Q: What is the starting design, and how does it sit on its target?

A: The target is an Mth938-like domain-containing protein from Hyphomicrobiales, possibly a single domain of it, and the binder is a nanobody, numbered sequentially along its chain. All structures and binding outcomes here are computed predictions, not measurements.

Target: MLRPGDLTRLGDRAPIASYGGGGFRIGQTRHDGSILILAGGVYAWPSPDIETGCAAIIERIRAREPADFFLLGTGATQIFPTAAVREAFELAGLGIEPMATSSACRTYNILLAEQRHFAAGLIAI

Starting nanobody: QVQLVESGGALVQPGGSLRLSCAASGFTFRPIRMRWYRQAPGKEREWVAGMYFITGDTSYEDSVKGRFTISRDDARNTVYLQMNSLKPEDTAVYYCNVRDSGDYWGQGTQVTVSS

Backbone model:
Amino acid sequence: MLRPGDLTRLGDRAPIASYGGGGFRIGQTRHDGSILILAGGVYAWPSPDIETGCAAIIERIRAREPADFFLLGTGATQIFPTAAVREAFELAGLGIEPMATSSACRTYNILLAEQRHFAAGLIAI
Amino acid sequence: QVQLVESGGALVQPGGSLRLSCAASGFTFRPIRMRWYRQAPGKEREWVAGMYFITGDTSYEDSVKGRFTISRDDARNTVYLQMNSLKPEDTAVYYCNVRDSGDYWGQGTQVTVSS
């Protein structure tokens, strides 16, 4: 079970330059695998399953990496989280916005440029 | 201050059409997503349709696919719900919802489908 302090930090928040091949290029650096992008930076997301991971993610955001909403890139296609996940985010006062990872990357770059306060979870494709 | 105002609700006969509007104002940033919900008497509020503003992607609840179409007018910050082939089970109060840094709702507009 991951605790909020157990995330492996990969680097600073920066625009996503490219995605694919099972990873993301963020700024100048390639990261293999799925990622969480929180207020404190970019972190590895080794078990990228929002259904089992939502409580830990919510706790991390609320405890020390505040955000107004969570952008979820669900892989090749948009996958809506279950009602239980949506309710957990709602009770925490935290919006969740699911979309295909390609759409999430474009959305992330625009939100970053607007200096919005958000977190993201991006499942690699 | 953020405001959402729905309009266009009416009494229509089965098979008829209506277009609902949701006008948005007071946002600092454009919303990420605008959604339509509906609530029939004695039932829980249910999601109907949604649109992501950055990508233009739309999605629909199964029972309305092919009958309802969400669209927008960016110049007026307005989202529309075109409802065709209306059925009595579409009778409800329709709400627009924006989730962004907070959760914002309009006051709703009544749609009644009855002969």

In CDR1, Phe29 rests against the target's Glu114 and Arg116, and Ile32 against its Phe69, Leu111 and Arg116. In CDR2, Tyr52 lies along the target strand from Glu97 to Met99, hydrogen bonding to the Pro98 backbone, while Ile54 meets Thr107 and Ile110 on a target helix. In CDR3, Arg99 and Asp100 form salt bridges with the target's Glu90 and Arg116 respectively, Ser101 touches its Asp68, and Asp103 lies near its Glu90.

Q: The first round is D103V, in CDR3. What happens?

A: Predicted affinity increases greatly. The binder's Asp103 sits close to the target's Glu90, whereas valine makes no lasting contact, so the gain probably comes from removing repulsion between negative charges. The interface also shifts, bringing the binder's Trp47, Tyr52 and Ile54 against the target's Phe80, Pro98 and Leu111 respectively. This becomes the running best.

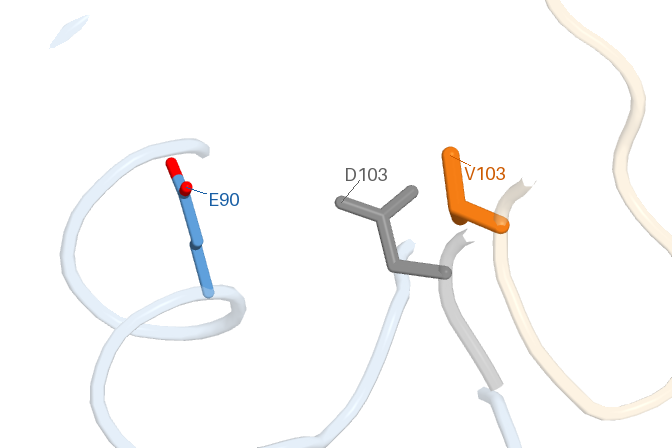
D103V beside the target's Glu90, with the old side chain gray, the new one orange and target residues blue. Dashes in these pictures mark polar contacts in a single prediction; the text counts only contacts that most of the models share.

Q: What about D57E+D100E?

A: The pair ranks far worse than the running best and is dropped. Glu57 keeps the aspartate's hydrogen bond to the target's Ser103, and Glu100 keeps the bridge to Arg116 while also touching Phe69. However, the binder's Arg99 loses its salt bridge to the target's Glu97. The longer acids may displace the loops, though neither can be blamed separately.

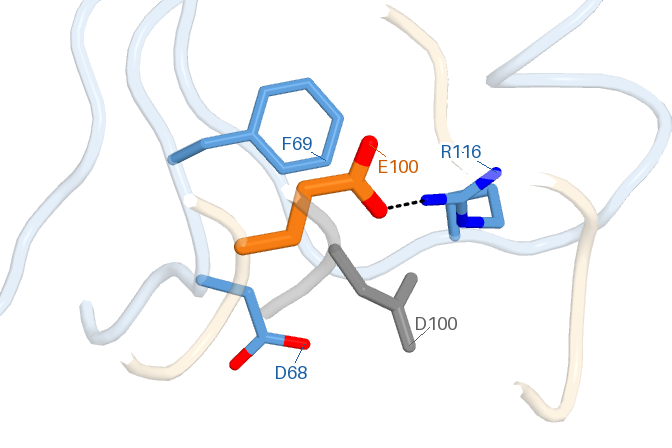
D100E near the target's Asp68, Phe69 and Arg116, with the old binder laid onto the new pose.

Q: How does R35W+R99Y fare?

A: It is expected to reduce affinity sharply and is discarded. In the running best, these CDR1 and CDR3 arginines pair with the target's Glu97, which uncharged aromatic rings cannot do. The variant has no reliable placement on the target, so its new contacts are unknown.

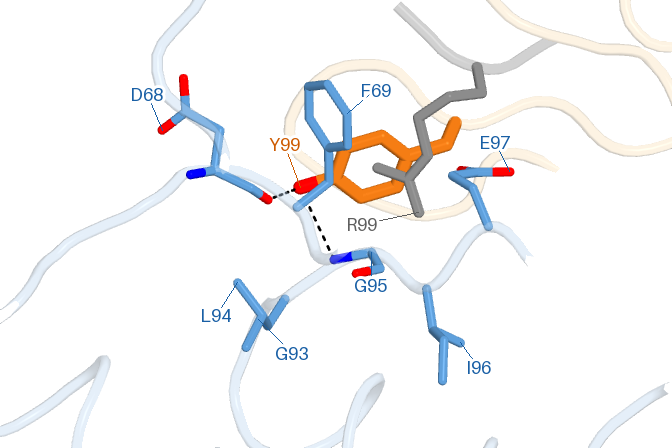
R99Y with the target's Asp68, Phe69 and Gly93 through Glu97.

Q: And F29G, in CDR1?

A: This is predicted to be neutral, so the running best stays. The phenylalanine leans on the target's Glu114 and Arg116, and glycine gives that up. A ring against those charged side chains apparently contributes little.

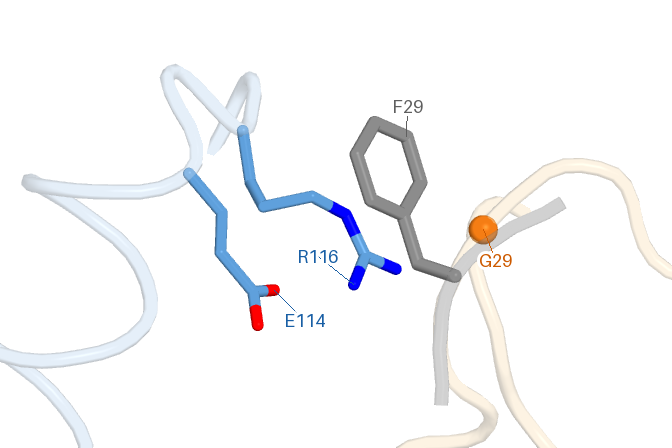
F29G beside the target's Glu114 and Arg116.

Q: What does D100S do?

A: It ranks better and is carried forward. The aspartate's salt bridge to the target's Arg116 gives way to a hydrogen bond from the binder's backbone, while Phe29 and Trp47 lose contact with the target's Glu114 and Phe80. Burying a charge costs hydration, so a small neutral residue may suit this spot better despite the lost bridge.

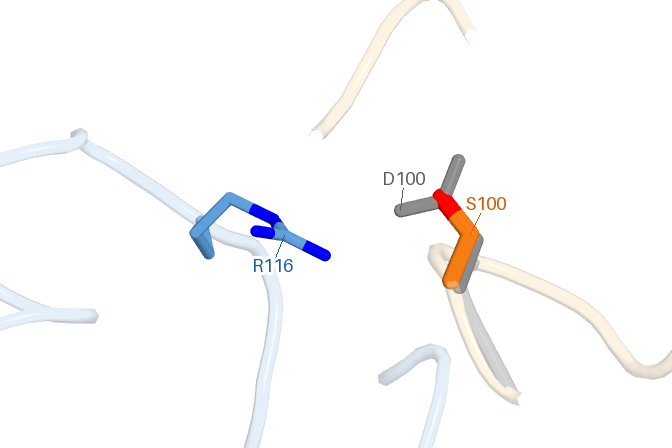
D100S next to the target's Arg116.

Q: What comes of D57S+R99Q?

A: Predicted affinity decreases steeply, and neither change is kept. Ser57, shorter than aspartate, loses the hydrogen bond to the target's Ser103. Gln99 still lies against the target's Phe69 and Glu97 and adds a hydrogen bond to the Asp68 backbone, but cannot form a salt bridge. Either loss could be responsible.

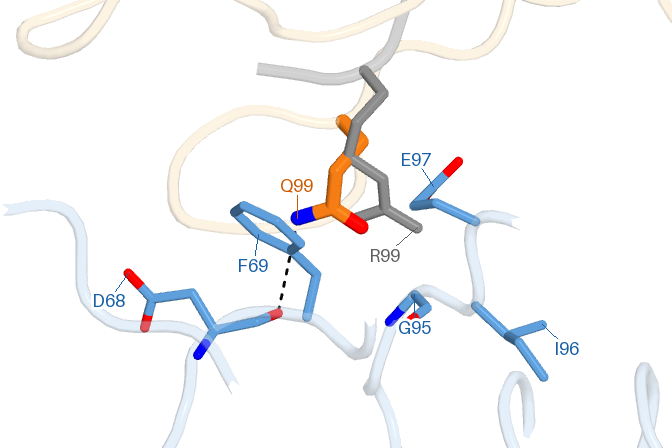
R99Q with the target's Asp68, Phe69, Gly95, Ile96 and Glu97.

Q: How about I32A+Y52F?

A: This is predicted to be strongly deleterious and is set aside. Alanine shortens the side chain that covers the target's Phe69, and phenylalanine lacks the hydroxyl of Tyr52, which hydrogen bonds to the target's Glu97 and Pro98 backbone. The binder's position becomes too uncertain to say which contacts survive.

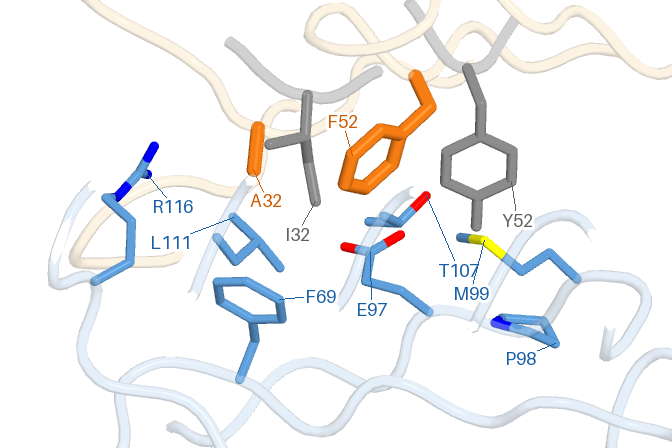
Y52F and I32A with the target's Phe69, Glu97, Pro98, Met99, Thr107, Leu111 and Arg116.

Q: What is the result of R35L?

A: It ranks far worse, leaving the running best in place. Arginine's salt bridge to the target's Glu97 disappears, and leucine finds no stable partner. The binder's Tyr52 also loses its hydrogen bond to Glu97, and Arg99 leaves the target's Phe69, suggesting that Arg35 helps organize its neighbors.

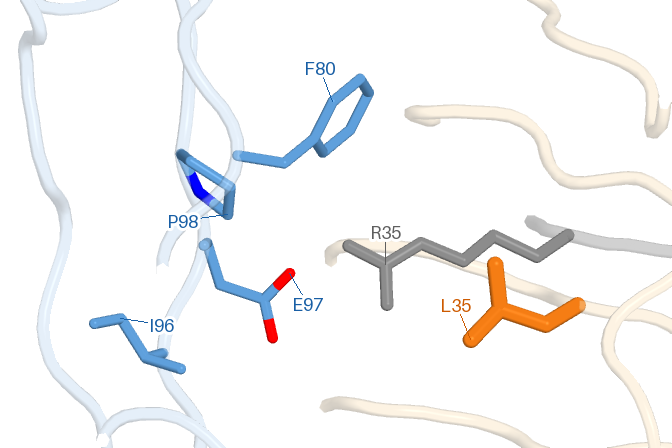
R35L near the target's Phe80, Ile96, Glu97 and Pro98.

Q: And R35I?

A: This is expected to reduce affinity, though less severely, and is not kept. Isoleucine likewise makes no lasting contact, and the target's Glu97 again loses its bonds to binder positions 35 and 52. The binder's Arg33 gains a hydrogen bond to the target's Ile96 backbone, but Ser100 loses its own to Arg116, so the contacts do not clearly explain the milder penalty.

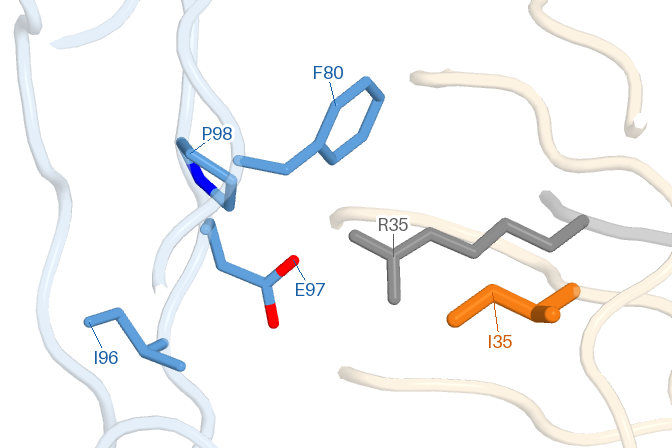
R35I near the target's Phe80, Ile96, Glu97 and Pro98.

Q: Where does T55A+V103S land?

A: The combination is predicted to be beneficial and becomes the running best. In CDR2, Thr55 touches the target's Ser103 and Arg106, while the smaller alanine touches only Ser103. The binder's own position 103 has no persistent contact as valine or serine. These contacts offer no clear reason for the gain, and neither change can be credited alone.

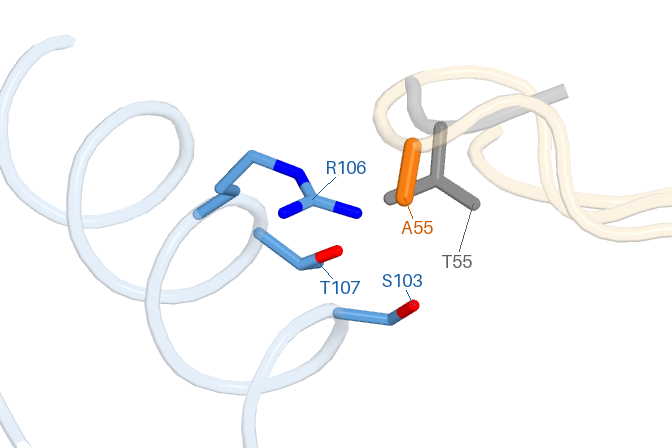
T55A beside the target's Ser103, Arg106 and Thr107.

Q: What does Y52F do by itself?

A: Predicted affinity decreases greatly, so tyrosine stays. Without the hydroxyl, hydrogen bonding to the target's Glu97 and Pro98 backbone is gone, and the ring lies against Gln78 and Met99 instead. The binder's Ile54 also loses the target's Leu111. The hydroxyl appears to hold CDR2 in position on the strand.

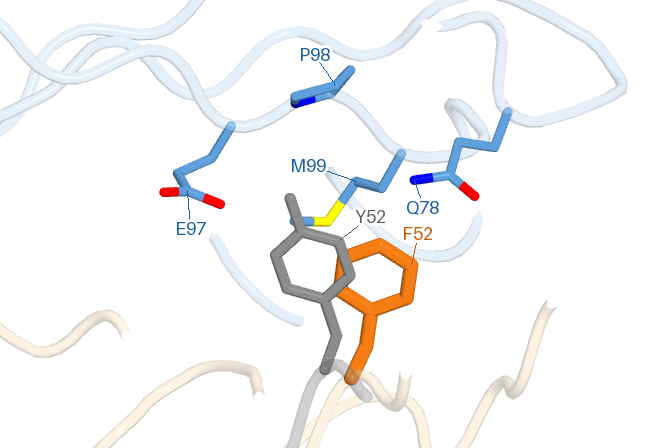
Y52F with the target's Gln78, Glu97, Pro98 and Met99.

Q: What follows from R30Y+R99F?

A: It ranks far worse than the running best and is dropped. Arg30, in CDR1, forms a salt bridge with the target's Glu114 and a backbone hydrogen bond to Arg116, whereas tyrosine only grazes those residues. Phe99 preserves packing on the target's Phe69 and Glu97 but not the charge pairing. Packing seems a poor substitute for salt bridges here, although each change's share is unknown.

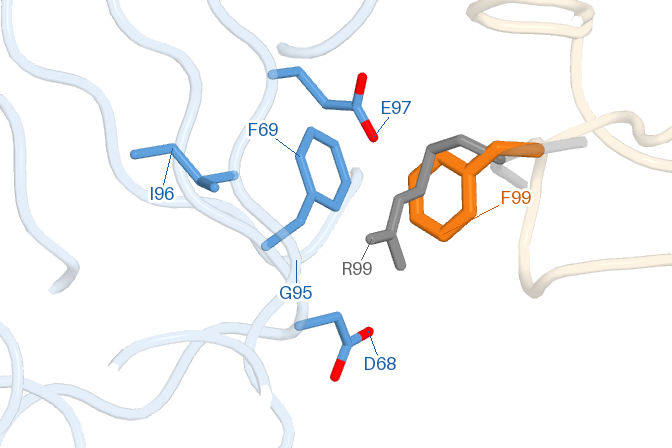
R99F with the target's Asp68, Phe69, Gly95, Ile96 and Glu97.

Q: And R30Y+I32T?

A: A large decrease in affinity is predicted, and the running best stands. Tyrosine removes the charge facing the target's Glu114, and threonine offers its Phe69 a smaller, more polar partner than isoleucine. Both could matter, but no dependable binding arrangement emerges to show how.

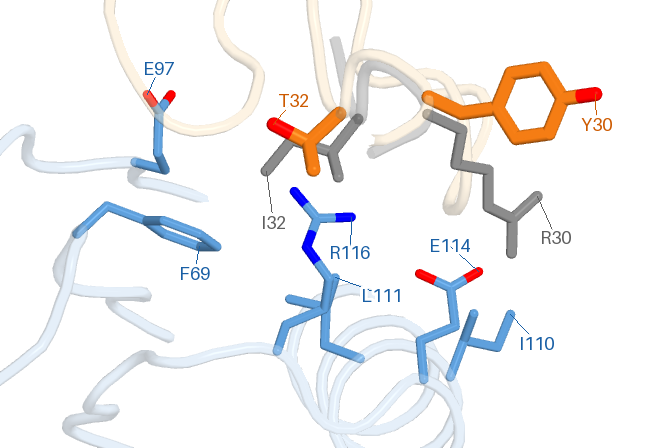
R30Y and I32T with the target's Phe69, Glu97, Ile110, Leu111, Glu114 and Arg116.

Q: How does R35V+Y52N compare?

A: It is predicted to be highly deleterious and is discarded. Val35 loses arginine's bridge to the target's Glu97, and Asn52 retains only contact with Met99. Asparagine can hydrogen bond, but is probably too short to reach tyrosine's partners. A new hydrogen bond from the binder's Ser59 to the target's Gln78 evidently does not compensate.

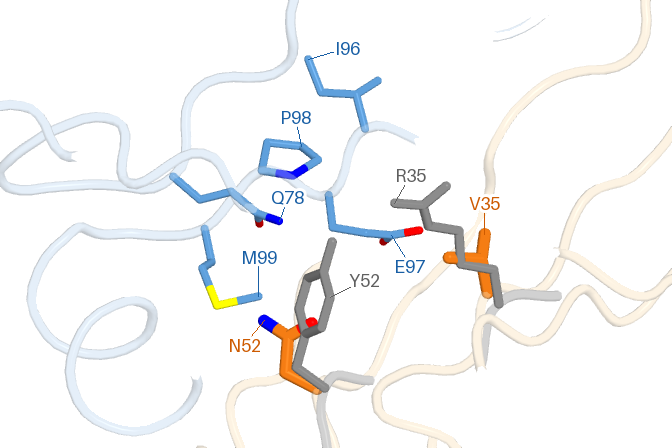
Y52N and R35V with the target's Gln78 and Ile96 through Met99.

Q: What about F29R+Y52F?

A: This pair ranks far worse and is not carried forward. Arg29 adds a hydrogen bond to the target's Glu114 backbone, but brings positive charge close to Arg116, where phenylalanine simply rests. Phe52 touches only the target's Met99, without tyrosine's hydrogen bonds. Y52F alone already carries a large penalty, so the effect of Arg29 is unclear.

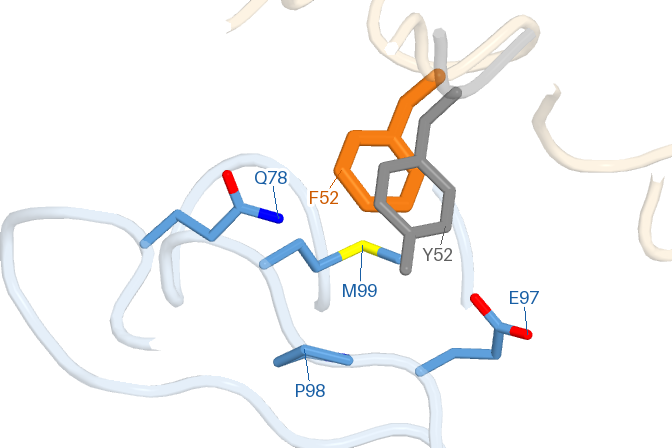
Y52F near the target's Gln78, Glu97, Pro98 and Met99.

Q: What is the outcome for Y52W?

A: It is expected to reduce affinity greatly, so Tyr52 remains. Tryptophan covers the target's Pro98 and Met99 but makes none of tyrosine's hydrogen bonds, and the binder's Ile54 again loses the target's Leu111. As with phenylalanine, an aromatic surface seems insufficient without a well-placed hydroxyl.

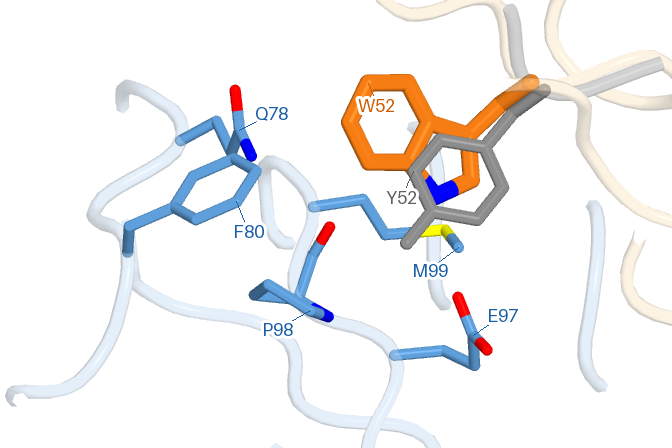
Y52W with the target's Gln78, Phe80, Glu97, Pro98 and Met99.

Q: And S100A?

A: Predicted affinity is essentially unchanged, and serine is retained. Alanine makes the same hydrogen bond to the target's Arg116, since it comes from the binder's backbone. The serine hydroxyl therefore looks dispensable.

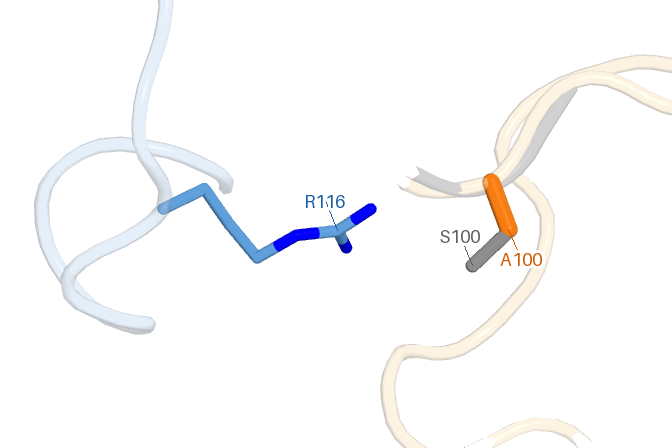
S100A next to the target's Arg116.

Q: Which design is best overall?

A: The one carrying T55A+D100S+D103S, which ranks far better than the start and has a confidently predicted interface.

Final nanobody: QVQLVESGGALVQPGGSLRLSCAASGFTFRPIRMRWYRQAPGKEREWVAGMYFIAGDTSYEDSVKGRFTISRDDARNTVYLQMNSLKPEDTAVYYCNVRSSGSYWGQGTQVTVSS

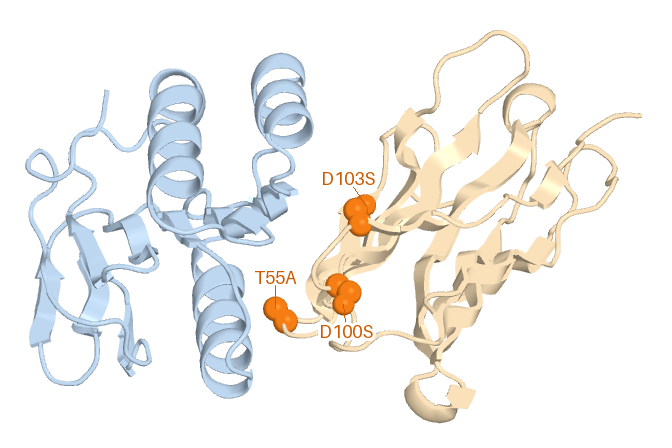
The final complex, with the target pale blue, the binder pale orange and side chains that differ from the start as orange spheres.

Q: What does this target want from a binder?

A: The predictions favor positive charge and hydrogen bonding around the target's Glu97, supplied by the binder's Arg33, Arg35, Arg99 and Tyr52. The evidence is clearest for Tyr52 and Arg35, where every single substitution tried decreases predicted affinity.

Around that center, the modelled interface uses Arg30 against the target's Glu114, Asp57 against its Ser103, and hydrophobic Ile32, Trp47 and Ile54 against its Phe69, Phe80 and helix residues Thr107, Ile110 and Leu111. Binder positions 30, 32, 57 and 99 are changed only in pairs, and 33, 47 and 54 not at all, so their individual importance is less certain.

The predictions also favor a small neutral residue at binder position 100 and an uncharged one at 103, with alanine acceptable at 55 and the ring at 29 dispensable. They disfavor an acid near the target's Glu90, hydrophobic replacements for the arginines facing its glutamates, and giving up the hydroxyl of Tyr52.